Editing a minibinder against bacterioferritin-associated ferredoxin

The target is bacterioferritin-associated ferredoxin, from bacteria.

Target sequence: MDIESLKESIETKVYHIQPDREVPLHEHPTLDEVFYCVQGSGFGVLEDQEIELNPGDVFVAPAGKMHSIRNDEPIVLTAILIPVNRIVCHCNQVSYADIRKAMACGARTVEEIQEITGAGTGCGNCIGEIEHILSMACGCNNVSMDDAVKALHGGADTVEKMVEATGAGNGCGKCKHLLQNIIDIKR

Starting binder sequence: GNLSKEDEKEIKKLKELAEEVVEILAKELGMSEEEVKILRKFLNNLIELVKSGTISVEAFYAVIAALQ

Structure prediction before any mutation:
């Protein structure tokens, strides 16, 4: 991706976070998020570590990594959201997009993903990441496959109803093919 | 360490660009001395992310362009 295209795709947000506000653990499936501390102090939180943030410090949440912010005093952060071509299985060069495409065609298990894409057949280090991807209907809006299936059984039997019931597919719209497949095969 | 001459040359360009951006933004936005220090620290940390391969050189340039 050249610089002009990347500049148009980058999103910048400023967060003013008070210590009494909870920032839930979340992820962005295809965006690296670079946090830059402008004022105050706190911690960037990953599942296995915390990184101290003081003014000028940087915290990177790579695409697909669950993260949050913890702060005991007010903190001001600039977040820079950078689109990436996320490779999930480095051994076989299988991307997040490849796995999502397989899911939109009916794949629901690691074994099915392995058969269709080759992901996870080499070193096996990406199996957990594949399991997480399989658990999500829409990572952008934090909608699980379980949530989507429950909404279907509750009467959301069109993509439009599913979007209304769960929020999946709002924004980027990329998960709508998966939503249609869930409706079609009932899982 | 023993970075290649090409890598060292590129990192030097990024550092020079970072200082130019700090000067431009400081003037345009009327930044305080403290705000300038924070911005410079951020850009230097961003360069370290390029050196480590955490973000691409192209992403660095795009971030710089978006700041202006």

All structures and binding effects here are computed rather than measured, and would need confirming by experiment.

The first round applies F42R to the starting binder, which serves as the template until a variant improves on it. F42, in helix 2, lies against target Y36 and V58. Carrying F42R, the binder is greatly impaired in predicted binding. No reliable pose emerges, probably because a charged side chain cannot replace an aromatic ring on this nonpolar patch.

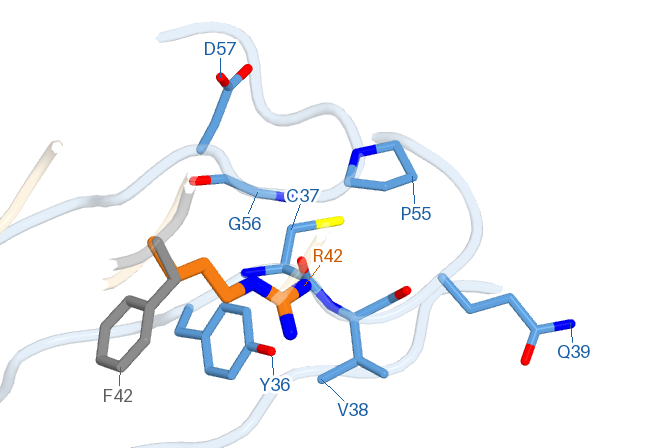
F42R, laid onto the template's pose near target Y36 and V58, with the old side chain gray, the new one orange and target residues blue. The close-ups each come from a single predicted structure, whose polar contacts are dashed; the description keeps to bonds found in a majority of the models.

Next, I38R replaces a helix 2 residue that rests on target P55. Predicted binding moves sharply downward. The binder's placement becomes uncertain, suggesting that arginine is too long or too charged for the site.

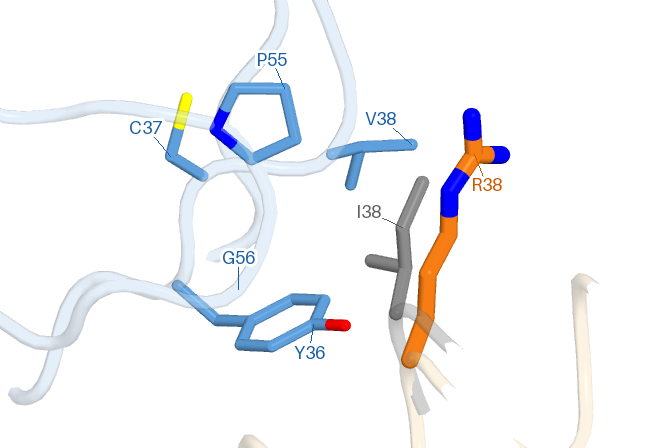
I38R near target Y36, V38 and P55.

Round three combines Y61F, A62M and A66E in helix 3. Y61 touches target I3, A62 meets target L6 and K7, and A66 has no steady partner. The combination greatly hinders predicted binding. With no dependable pose, crowding by methionine is plausible, but no single edit can be blamed.

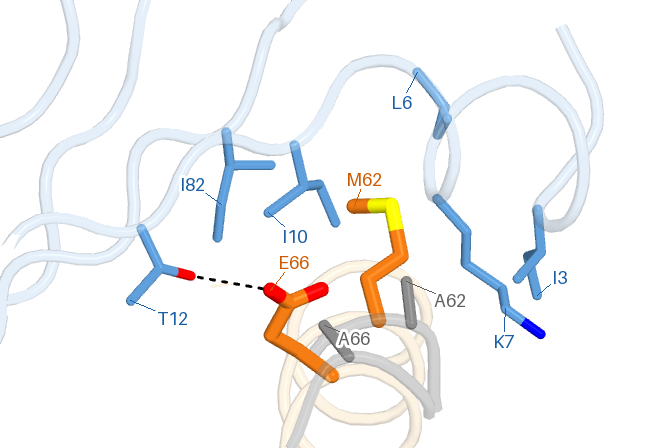
A62M and A66E near target L6, K7 and I10.

N45S shortens a helix 2 side chain that hydrogen bonds to the backbone of target G56 and touches target V58. With serine, the binder is impaired in modelled binding. The pose is uncertain, and serine may be too short to reach that backbone.

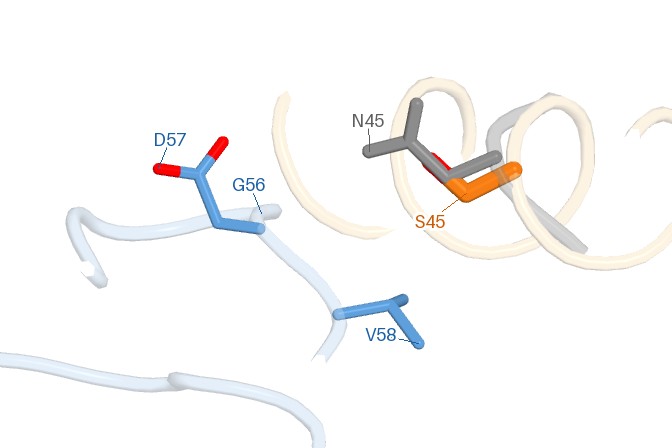
N45S beside target G56, D57 and V58.

A59P changes a helix 3 alanine that contacts target I82. Predicted binding falls steeply. The model finds no convincing pose. Proline lacks the amide hydrogen used in helical hydrogen bonding, so it may distort the helix.

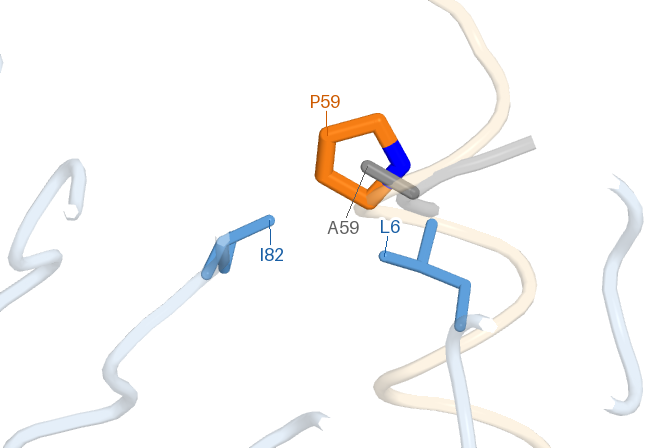
A59P, laid onto the template's pose near target L6 and I82.

I55Y alters a binder loop residue that only grazes target V34. For this binder, the edit helps predicted binding, and the variant becomes the template. Y55 lies against target V34 and V60, its larger ring apparently covering more of the nonpolar strand surface. Binder I38, F42 and A62 gain contacts with target V38, V34 and I82, respectively, while binder N45 leaves target V58, and binder L49 and T54 leave target V60.

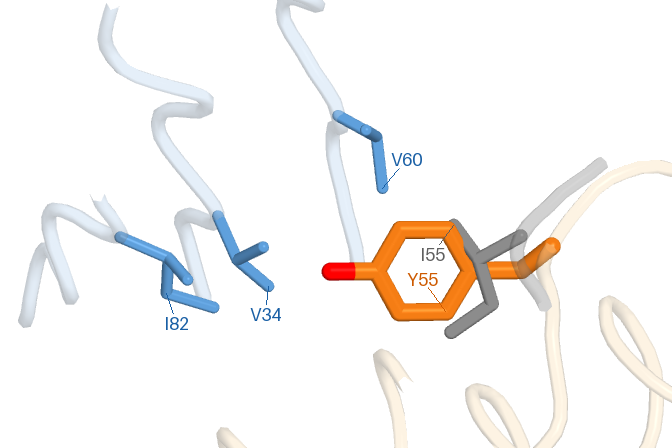
I55Y near target V34, V60 and I82, with the old binder laid onto the new pose.

V63I enlarges a helix 3 residue that brushes target V34, I80 and I82. Carrying it, the binder is weaker in predicted binding than the template. I63 settles against target I80 and I82, and binder N45 regains target V58, but binder F42 loses target V34 and binder A62 loses target I82. In this setting, the extra bulk may cost its neighbors more than it adds.

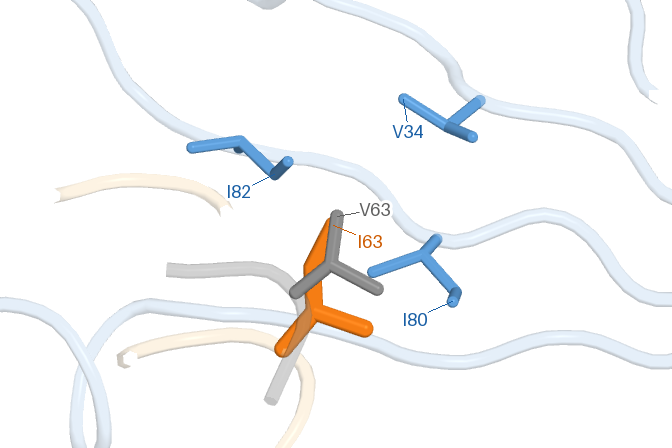
V63I among target V34, I80 and I82.

A65L replaces a helix 3 alanine next to target K7. Predicted binding moves upward, and this variant is the new template. L65 reaches I3 and L6 on the target's helix, and binder N45 recovers target V58. Leucine probably buries nonpolar surface that alanine cannot reach.

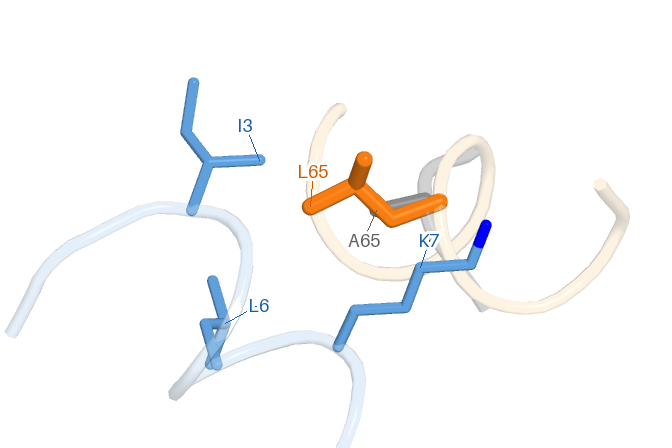
A65L beside target I3, L6 and K7.

Round nine joins L3Y, E58L and V63I. Binder L3 in helix 1 and E58 in helix 3 have no steady target contact in this template, while V63 skims target V34, I80 and I82. Together the edits greatly hinder modelled binding. Y3 finds no partner, L58 meets target I3 and L6, and I63 meets target I80 and I82. Binder A62 trades target I82 for L6, and binder I38 and F42 lose target V38 and V34. The interface may have shifted unfavorably, though the edits cannot be separated here.

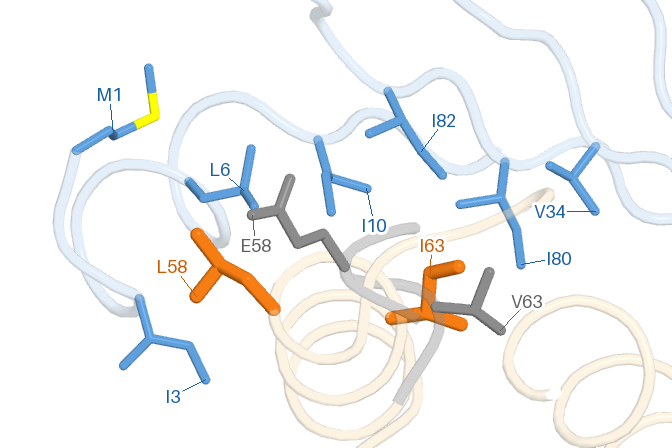
V63I and E58L near target I3, L6, I80 and I82.

Round ten combines D7S, I38T and V63I. Binder D7, in helix 1, has no steady partner, I38 touches target Y36, V38 and P55, and V63 still has only glancing contacts. With these edits, the binder is improved in predicted binding and becomes the template.

S7 makes no steady contact, T38 keeps isoleucine's partners, and I63 rests on target I80 and I82. Binder Y55 leaves target V60 and hydrogen bonds to target D32, while binder L49 regains V60. Binder K41 loses its hydrogen bond to the backbone of target P55, and binder F42 loses target V34. The new bond to D32 may contribute, but no edit can take sole credit. Since V63I was unfavorable alone, its effect may depend on its surroundings.

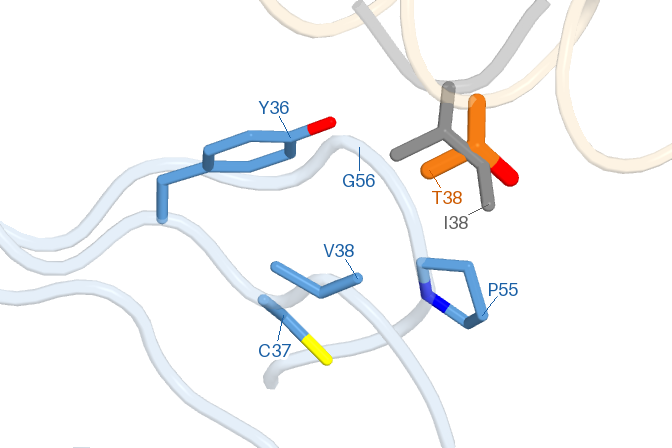
I38T beside target Y36, V38 and P55.

E58L is now tried alone, on a template in which E58 touches target I3. Predicted binding drops sharply. L58 contacts target I3 and L6, while binder L67 loses target T12. Both variants containing this leucine fare badly, so it may pull helix 3 out of its best position, or the glutamate's charge may matter. More nonpolar contact is not always a gain.

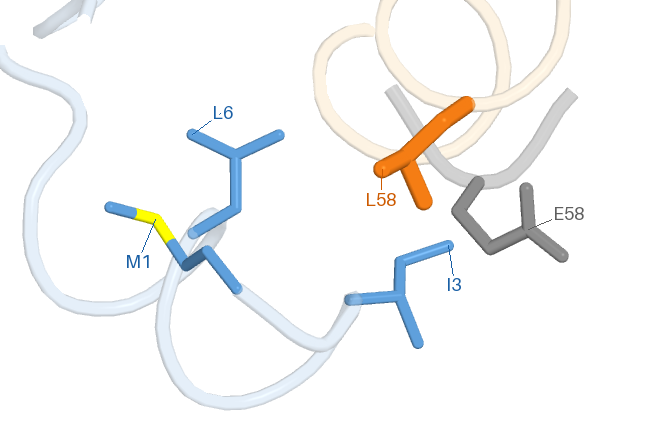
E58L near target M1, I3 and L6.

T54E changes a binder loop residue that now has no steady target contact. For this binder, it greatly hinders predicted binding. E54 also finds no partner, yet binder L49 loses target V60, and binder L67 loses target T12 and I80. The effect seems indirect, perhaps through loop shape or repulsion from acidic target residues.

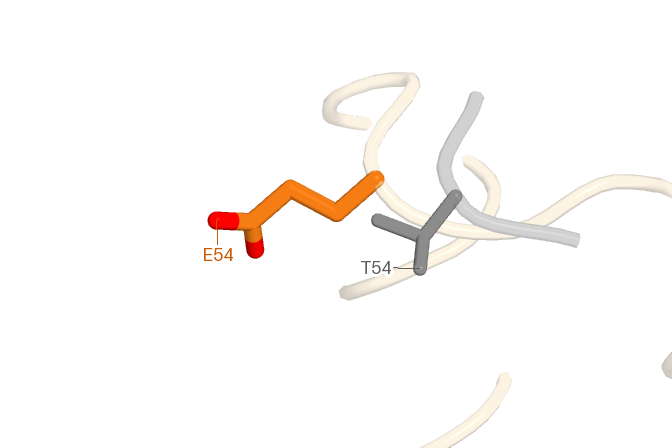
T54E, with no target residue close enough to draw.

A59I enlarges a helix 3 residue that now just grazes target L6. Carrying it, the binder is essentially unchanged in predicted binding, and the template stays. I59 fits against target L6 and I82 without evident benefit. This tolerance suggests that proline's problem lay in the backbone rather than in its size.

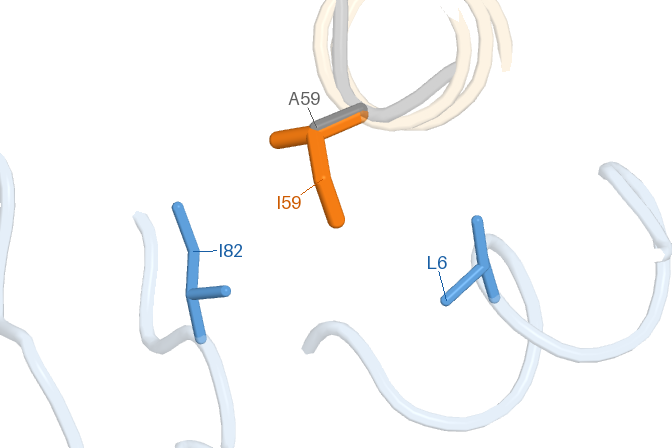
A59I near target L6 and I82.

Round fourteen combines I11V, T38N and F60L. Binder I11 in helix 1 and F60 in helix 3 make no steady target contact, while T38 touches target Y36, V38 and P55. Modelled binding goes down. V11 and L60 remain without partners, and N38 keeps only P55. Binder L39 and F42 gain target Y36 and G56, but binder L49 loses target V60, and binder L67 loses target T12 and I80. Asparagine may fit less snugly than branched threonine, though the other edits could disturb the binder's own packing.

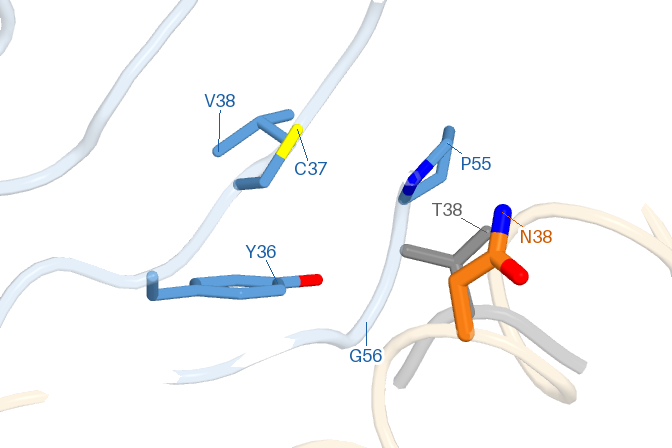
T38N beside target Y36, V38 and P55.

E28K reverses a charge in helix 1, at a position without steady target contact. The edit is about neutral for predicted binding and is not kept. K28 likewise has no partner, so its charge probably matters little to the interface.

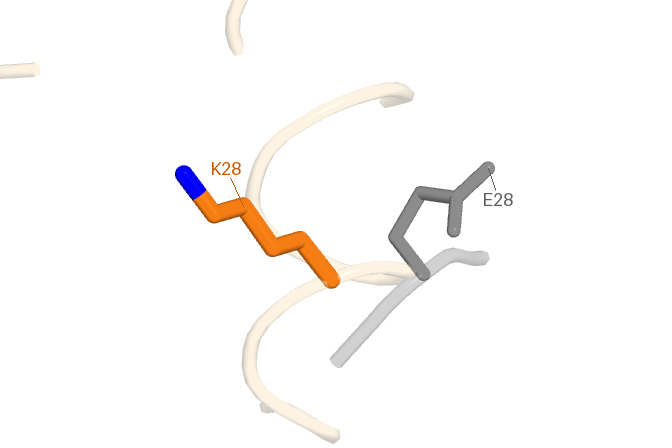
E28K, with no target residue close enough to draw.

N45D alters the binder asparagine that hydrogen bonds to the backbone of target G56 and touches target V58. With aspartate, the binder is severely impaired in predicted binding. No trustworthy pose results. Aspartate has similar reach but cannot donate a side-chain hydrogen bond, and it brings negative charge near target D57. Together with N45S, this suggests that the site needs both asparagine's length and its amide.

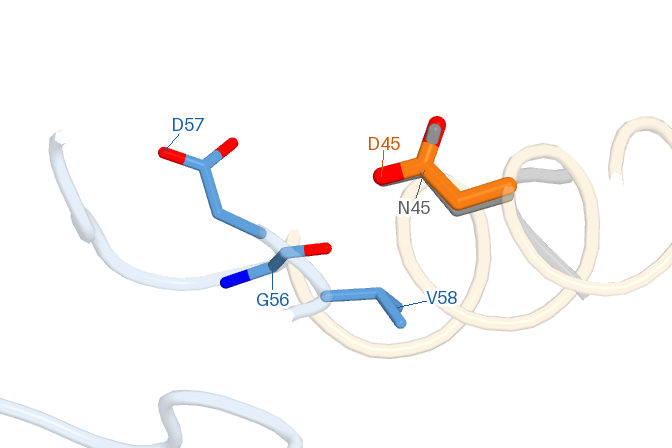
N45D beside target G56, D57 and V58.

The best design is the template from round ten, carrying D7S, I38T, I55Y, V63I and A65L. Its interface is modelled with confidence, and its predicted binding is far better than that of the starting binder.

Final binder sequence: GNLSKESEKEIKKLKELAEEVVEILAKELGMSEEEVKTLRKFLNNLIELVKSGTYSVEAFYAIILALQ

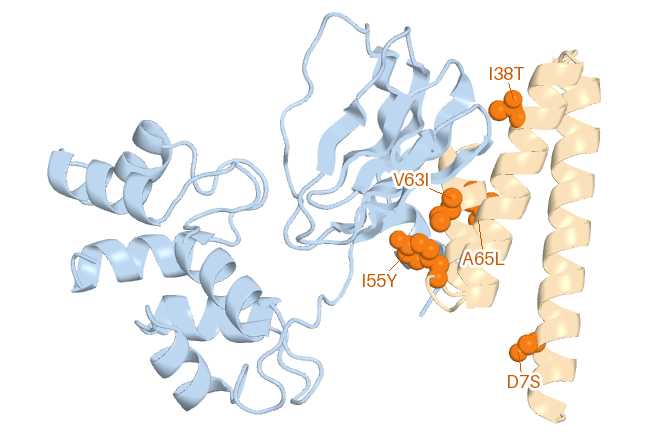
The final complex, with the target pale blue, the binder pale orange and side chains that differ from the start as orange spheres.

For this target, the predictions favor nonpolar coverage of the strands, held in place by well-positioned polar groups. In helix 2, they favor aromatic F42 against target Y36, V58 and I80, the amide of N45 at the backbone of target G56, and a compact, branched residue at 38 against target Y36, V38 and P55. Binder K41 forms a salt bridge with target D57, and binder L49 covers target V60. In the loop, they favor tyrosine at 55, whose ring covers target V34 and I82 and which hydrogen bonds to target D32.

In helix 3, the predictions favor leucine at 65, which lies against target K7 in the final model, and retaining E58 beside target I3. Binder Y61, A62 and A66 also meet the target's helix and the adjoining loop, while binder I63 and L67 share target I80, although isoleucine at 63 is favored only in combination. The predictions disfavor arginine at binder positions 38 and 42, serine or aspartate at 45, glutamate at 54, leucine at 58 and proline at 59.